Nanobody replacements at a mixed polar and hydrophobic site on TfoX

A binder at this site on the bacterial competence protein TfoX had to satisfy several kinds of chemistry at once. Leucine, isoleucine and valine side chains lay among acidic residues and glutamines, and helices alternated with loops whose backbone offered hydrogen-bonding groups. The problem was to cover the nonpolar surface without burying polar groups that had no partner.

Target sequence: MKNLGPKSREWLASVGVHSWDDVARLGVVETYKMVKEAYPEKVTLNMLYGLQAGLLEIPWNELPQDIKDELKRQVEEM

Starting nanobody (VHH): QVQLQESGGGLVQAGGSLRLSCAASGSISSISLMGWYRQAPGKEREFVAAITYRGTTIYADSVKGRFTISRDNAKNTVYLQMNSLKPEDTAVYYCAVTDIARGGKLYWGQGTQVTVSS

The predicted pose of the binder on its target:
């Protein structure tokens, strides 16, 4: 999975997520929830935004703010 | 599910212009990103441009100043105006949509061929 660090790839693999196609099918929010549940003290909102930027193949810092705000809102409603 | 259908591809001489369209089925929320990607023969797919529902745009450096992305929210349609085309722009162009209100899934179109001859 391009544009992810080795720790993020490891955590994703542990919950059955091995490719960007898996993330696209599940959606970024569900993917994040799965890894956050498995690694609650390691996984942060930075991973949420990184998943969305990585899926879109854009630099992390170019992810629009309204997209980040909605992603945060959805995961905080858990 | 979101289904995407691209149109507007074709053959054009270098320096020319094309306008691509991509219509999405169903409603797309106000928290959505529509975009264009391309894949040339023997190369990996690459990002071209994206636009949010509110009109924020992102462009790959290779197309800045030549391509313009826009969207018509009432029609759930995204457009890519491609000017000053180069042979290097030759690729299959794919539409993609991410609707964050639906959990950030990514939906792909089937692609439309753009060929730029010298």
């Amino acid at each position: 999975m391009k544009n992810l660090g080795p720790k993020s790839r490891e955590w994703l693999a542990s919950v059955g997520v091995h490719s960007w196609d898996d993330v696209a099918r599940l959606g970024v929010v569900e993917t994040y929830k799965m890894v956050k549940e498995a690694y609650p003290e390691k996984v942060t909102l930075n991973m949420l935004y990184g998943l969305q930027a990585g899926l879109l193949e854009i630099p992390w810092n170019e992810l629009p703010q309204d997209i980040k705000d909605e992603l945060k809102r959805q995961v905080e409603e858990m | 599910q979101v289904q995407l259908q691209e149109s507007g591809g074709g053959l054009v001489q270098a320096g020319g212009s094309l306008r691509l369209s991509c219509a999405a089925s169903g409603s797309i929320s106000s928290i959505s990103l529509m975009g264009w990607y391309r894949q040339a023969p023997g190369k990996e797919r690459e990002f071209v441009a994206a636009i949010t529902y509110r009109g924020t745009t992102i462009y790959a450096d290779s197309v800045k100043g030549r391509f313009t992305i826009s969207r018509d929210n009432a029609k759930n349609t995204v457009y890519l105006q491609m000017n000053s085309l180069k042979p290097e722009d030759t690729a299959v162009y794919y539409c993609a949509v991410t609707d964050i209100a639906r959990g950030g899934k990514l939906y792909w179109g089937q692609g439309t061929q753009v060929t730029v001859s010298s």

All structures here were predicted, and every verdict on binding came from scoring their interfaces, with nothing measured. Residues are numbered sequentially along each chain, without an antibody numbering scheme. A script chose the replacements, and each variant was built from and compared with the best design up to that point, called the parent sequence.

In the starting model, the nanobody's CDR3 reached from target A24–V29 to the helix carrying target I67, E70, L71 and Q74, while CDR2 lay against target E62 and P64. The framework also took part: its Y37 hydrogen-bonded to the backbone of target L56, its F47 rested on target E57 and I58, and its E44 and R45 formed salt bridges with target K2 and E57, respectively.

With I100F in CDR3, the modelled interaction got weaker. The isoleucine had nestled among target Q52, I67, E70 and L71, with its backbone hydrogen-bonded to target Q74. Phenylalanine kept all of this except the contact with E70. A flat, rigid ring probably matched this partly hydrophobic patch less well than a compact branched side chain did.

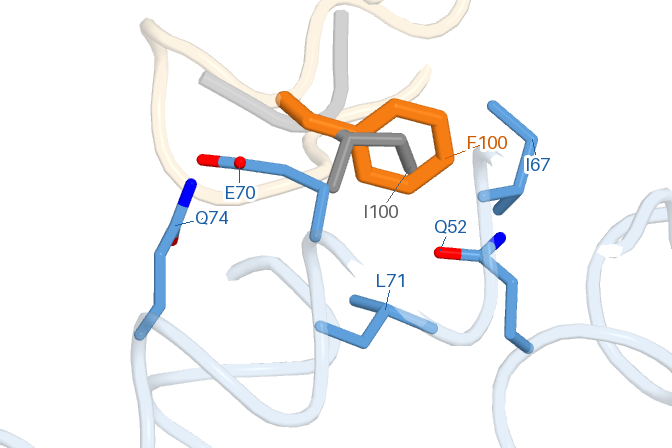
I100F beside target Q52, I67, E70, L71 and Q74, with the old side chain in gray, the new one in orange and the target's residues in blue. Dashes in these pictures mark polar contacts in a single prediction; only those that persist from model to model count as bonds in the text.

G103R, also in CDR3, was computed to be unfavorable. The glycine had made backbone-to-backbone hydrogen bonds with target V28 and V29. Arginine kept the first, leaned on V29 and formed a salt bridge with target E30, but also brought its positive charge near target K33. Further along the loop, binder K105 lost target G27, and binder L106 lost both its hydrogen bond and its packing with target A24. The new ion pair apparently did not make up for the disturbed loop.

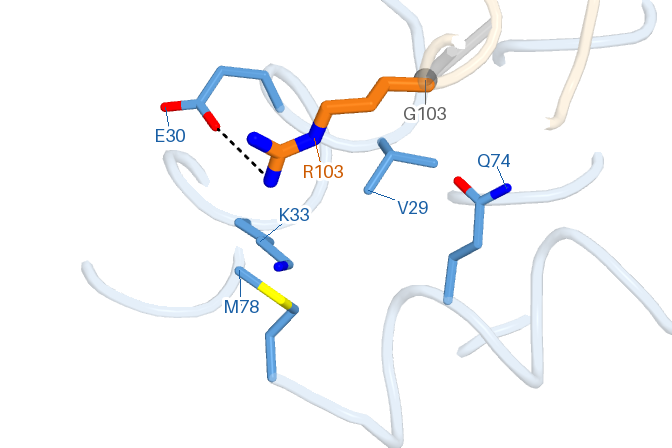
G103R with target V29, E30, K33, Q74 and M78.

The variant G103N was inferior by the score. Asparagine made neither of the glycine's hydrogen bonds and only grazed target G27 and V28. Binder K105 came away from target L26 and G27, and binder L106 lost its bond to target A24. Even a modest, uncharged side chain seemed to interfere with the close approach of the two backbones.

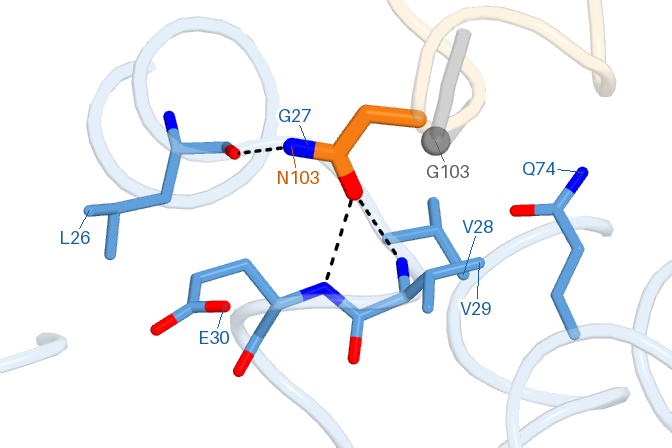
G103N with target L26, G27, V28, V29, E30 and Q74.

A101Q left the modelled interaction essentially unchanged. This CDR3 alanine had sat at the fringe of target E70 and Q74, and the longer glutamine reached far enough to lie against E70. It formed no hydrogen bond there, which may be why the extra contact brought no clear benefit.

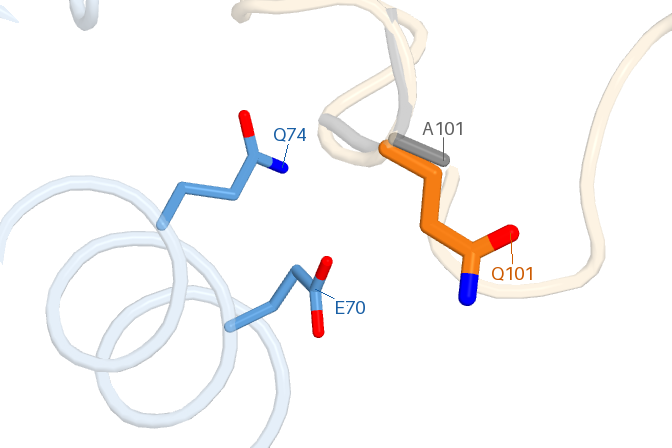
A101Q with target E70 and Q74.

In CDR1, S32I scored about level with the parent sequence. Isoleucine turned the serine's glancing contact with target I67 into hydrophobic packing, and binder T52 gained contact with target D66 and I67, including a hydrogen bond to D66. However, binder Y37 lost target E57, binder I58 lost target I58, and binder G103 lost its bond to target V29. These gains and losses plausibly cancelled.

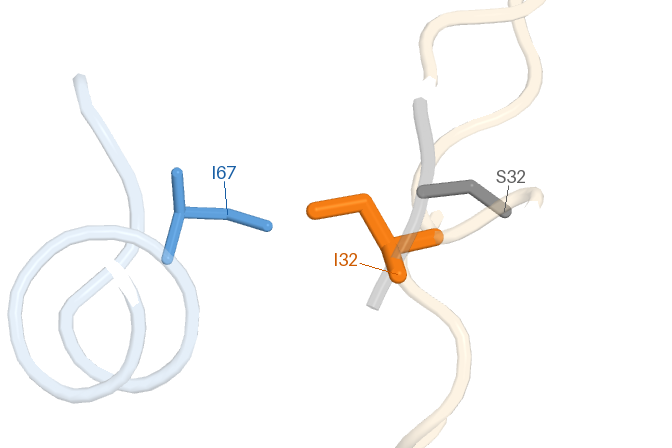
S32I with target I67.

The CDR3 replacement L106V was computed to be roughly neutral. Valine retained the leucine's backbone hydrogen bond and packing with target A24 but no longer reached target L55. Binder Y37 moved its hydrogen bond from the backbone of target L56 to that of L55 and lost its packing on L56 and E57, while binder F47 picked up target L56 and binder L33 picked up target I67. The interface appeared to accommodate the shorter side chain by rearranging.

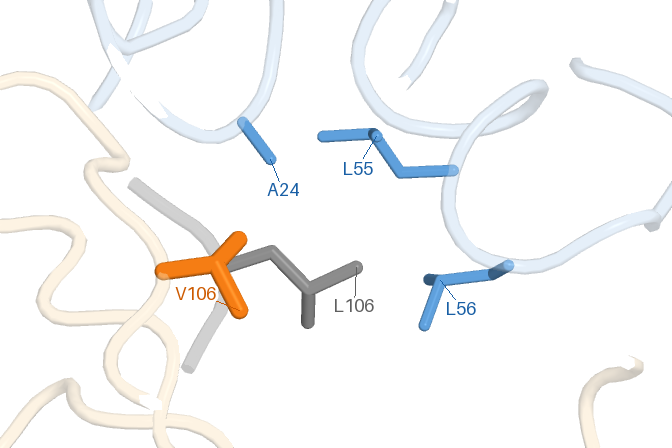
L106V with target A24, L55 and L56.

G103V brought a large predicted loss. Valine lay against target G27 and V29 and kept the backbone bond to V28, but the bond to V29 was gone. Binder K105 lost target L26 and G27, and binder I58 lost target I58, although binder T52 gained target D66 and I67. A side chain that branches next to the backbone restricts its conformation, and was probably a particularly poor substitute for glycine here.

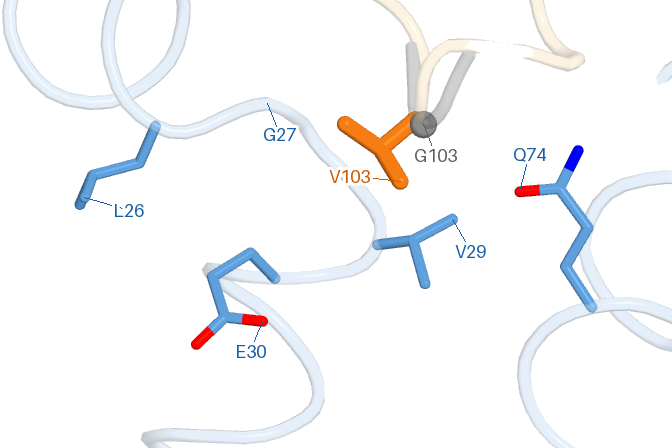
G103V with target L26, G27, V29, E30 and Q74.

The modelled interface deteriorated with I58L+G103L. In CDR2, the binder's isoleucine had touched target I58, E62 and P64, whereas leucine touched only E62. At position 103, leucine gave up the bonds to target V28 and V29 and lay instead against target E70 and L71, on another part of the site. Binder I31 lost target E70 and binder K105 lost target L26 and G27, while binder T52 gained target D66 and I67. The result was consistent with the other replacements of G103, but the share due to I58L could not be separated.

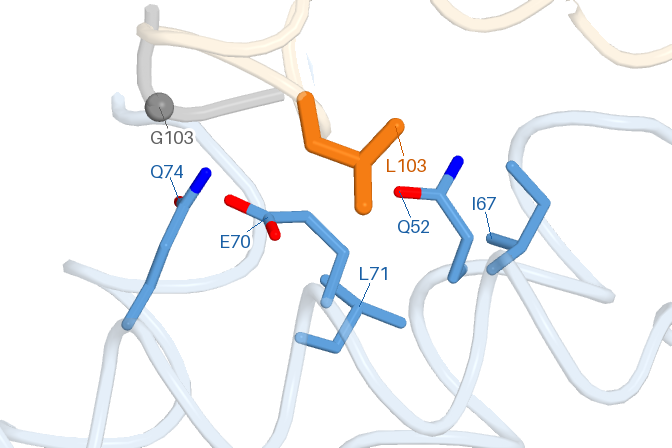
G103L with target Q52, I67, E70, L71 and Q74, the old binder laid onto the new pose.

T98S, near the base of CDR3, made the modelled interaction stronger. Threonine and serine both only skimmed target Q52 and L56, so the residue's own contacts did not explain the result. Elsewhere, binder L33 gained packing on target I67, and the backbone of binder G103 added a hydrogen bond to target Q74. Removing a methyl group may have let the loop settle more closely. This variant became the parent sequence.

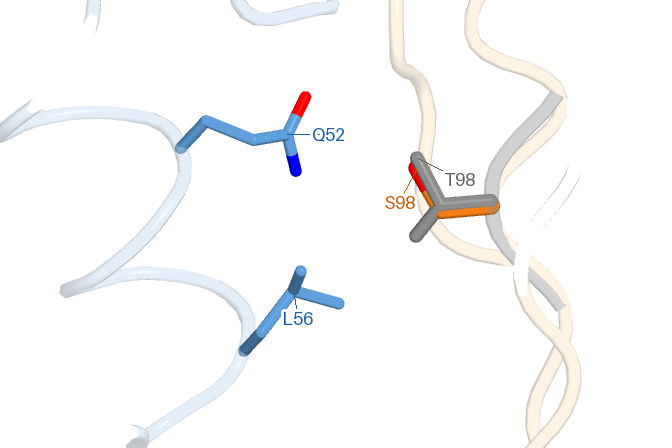
T98S with target Q52 and L56.

A101G was superior by the score. Like alanine, glycine made only marginal contact with target E70 and Q74, and the contacts offered no explanation. Glycine permits backbone angles that other residues disfavor, which might have eased the turn in CDR3. The parent sequence now carried T98S+A101G.

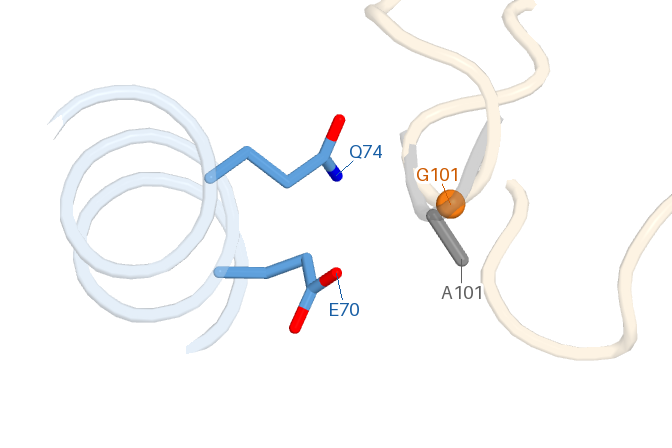
A101G with target E70 and Q74.

For K105S in CDR3, the modelled interaction was weaker. Lysine had lain along target L26 and G27, while serine merely brushed the stretch from A24 to G27. Since the lysine had formed no salt bridge, its value probably came from the long hydrocarbon part of its side chain, which serine lacks.

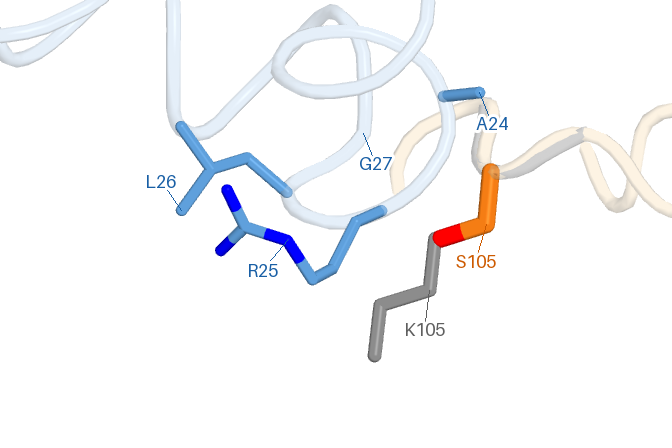
K105S with target A24, R25, L26 and G27.

G103S+L106F was computed to be strongly unfavorable. Serine lost the glycine's hydrogen bonds to target V28, V29 and Q74 and stayed only loosely near A24, L26 and G27. Phenylalanine traded the leucine's hold on target A24 and L55, including the backbone bond, for contact with target L56. Binder F47, I58 and K105 also lost target E57, E62 and G27, respectively. Both backbone attachments to the target's A24–V29 stretch had gone, which likely explained the size of the loss, though neither replacement was tested alone.

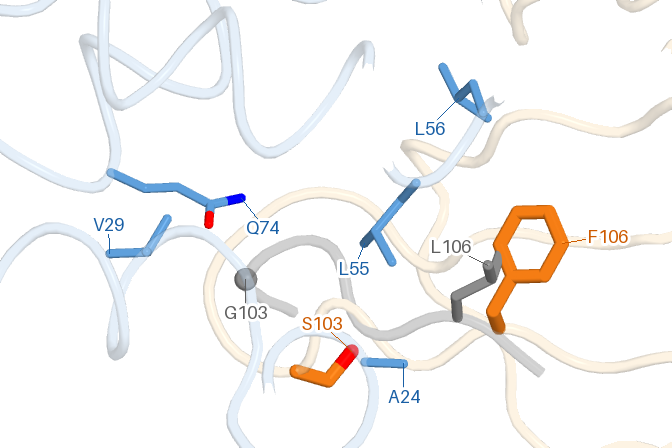
G103S+L106F with target A24, V29, L55, L56 and Q74.

With G101F+G104L, both in CDR3, the modelled interface deteriorated sharply. Phenylalanine did no more than graze target Q74. G104 had lightly touched target G27, V28, Q52 and L55, and leucine there made fuller contact with target Q52 and L71. Yet the neighboring binder G103 lost its bonds to target V29 and Q74, and binder F47 lost target E57. The added bulk seemed to distort the loop, but the damage could not be assigned to either position.

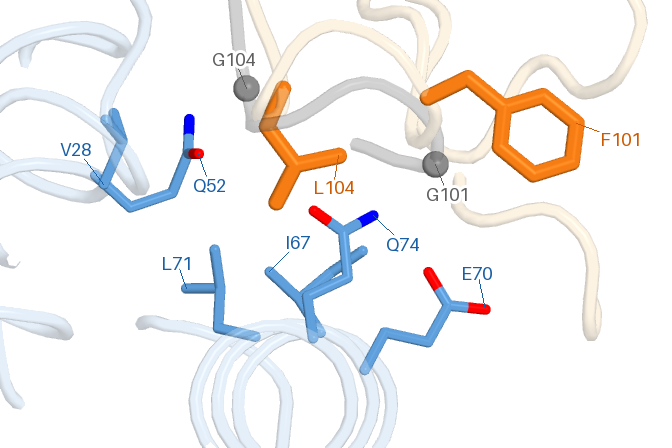
G101F+G104L with target V28, Q52, I67, E70, L71 and Q74.

The pair G104S+L106I was far inferior by the score. Serine remained in slight contact with much the same residues as glycine. Isoleucine lost the leucine's bond and packing with target A24 and only skirted target L55 and L56. Binder G101 gained backbone hydrogen bonds to target V28 and Q52, suggesting that the loop had shifted. Binder Y37 and F47 both lost target E57, binder I58 lost target E62, and binder D61 came near the like charge of E62. Because valine had been tolerated at 106, position 104 was a plausible culprit, though this was not isolated.

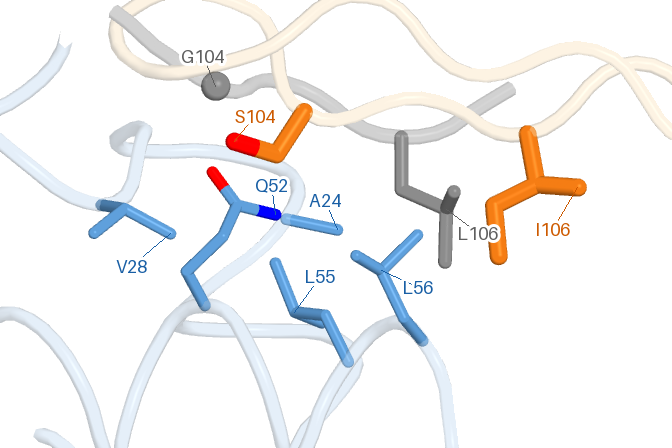
G104S+L106I with target A24, V28, Q52, L55 and L56.

Y53W+R54N in CDR2 gave a predicted gain. Tyrosine had rested on target I67 alone, whereas the broader tryptophan ring covered target D66, I67 and E70. Arginine had lain against D66 without forming a salt bridge, and the shorter asparagine hydrogen-bonded to it. The backbone of binder G101 also gained a bond to target Q74, while binder I58 lost target E62. Wider coverage of the helix and a well-placed polar partner could each have contributed. Both replacements entered the parent sequence.

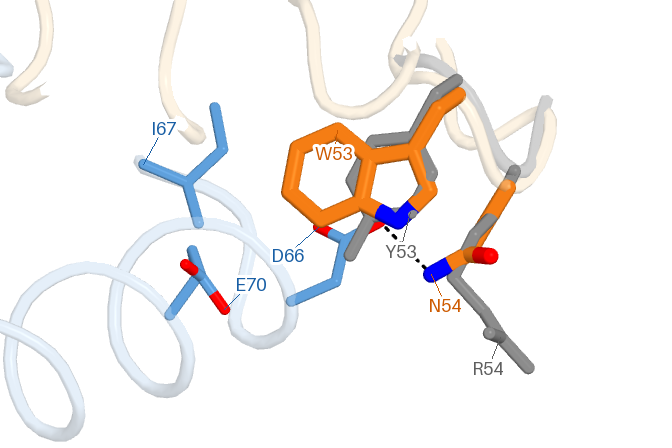
Y53W+R54N with target D66, I67 and E70.

The modelled interaction became much weaker with G103Y. The glycine's hydrogen bonds to target V28, V29 and Q74 all disappeared, and tyrosine made only faint contact around target A24–V28 and L55. Binder G101 lost target Q74, binder I100 exchanged target E70 for Q52, and binder Y37 lost target E57. New hydrogen bonds from binder T56 to target D66 and from the binder R102 backbone to target Q74 evidently did not compensate. As before, a side chain at 103 appeared to unseat the loop.

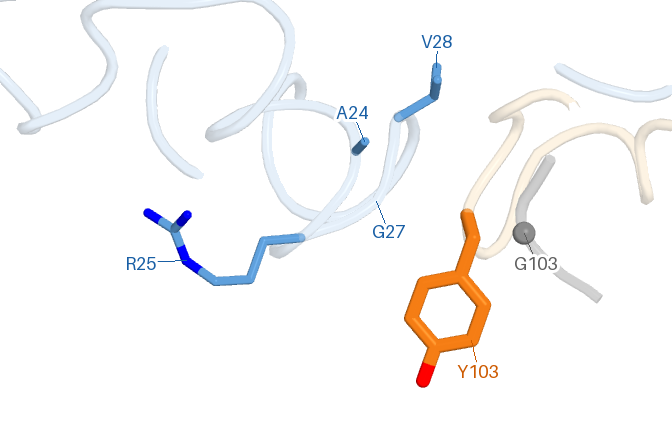
G103Y with target A24, R25, G27 and V28, the old binder laid onto the new pose.

The best design overall carried Y53W+R54N+T98S+A101G. It was far superior to the starting nanobody by the score, and its interface was predicted with confidence.

Final sequence: QVQLQESGGGLVQAGGSLRLSCAASGSISSISLMGWYRQAPGKEREFVAAITWNGTTIYADSVKGRFTISRDNAKNTVYLQMNSLKPEDTAVYYCAVSDIGRGGKLYWGQGTQVTVSS

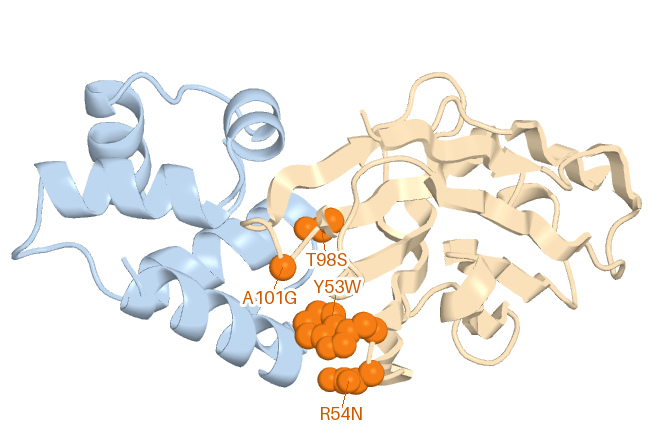
The whole final complex, with the target in pale blue, the binder in pale orange and the side chains that differ from the start as orange spheres.

Taken together, the predictions favored a binder whose CDR3 could bring its backbone close to the target. Glycine at binder 103, bonded to target V28, V29 and Q74, was the clearest preference, since every variant that replaced it scored lower, whether the new side chain was charged, polar or hydrophobic. Serine was favored over threonine at 98 and glycine over alanine at 101. Keeping glycine at 104 also looked prudent, although it was only changed in pairs. Around this compact turn, the models preferred isoleucine to phenylalanine at 100 against target I67, E70 and L71, lysine to serine at 105 along target L26 and G27, and leucine or valine at 106 with its backbone bonded to target A24.

In CDR2, the predictions favored a broad aromatic at 53 across target D66, I67 and E70 together with an amide at 54 bonded to D66. Framework Y37, E44, R45 and F47 supplied the hydrogen bond, salt bridges and packing at target K2 and L56–I58, though none was varied. The main thing the predictions argued against was added bulk in the CDR3 turn, where new side-chain contacts repeatedly came at the cost of backbone hydrogen bonds.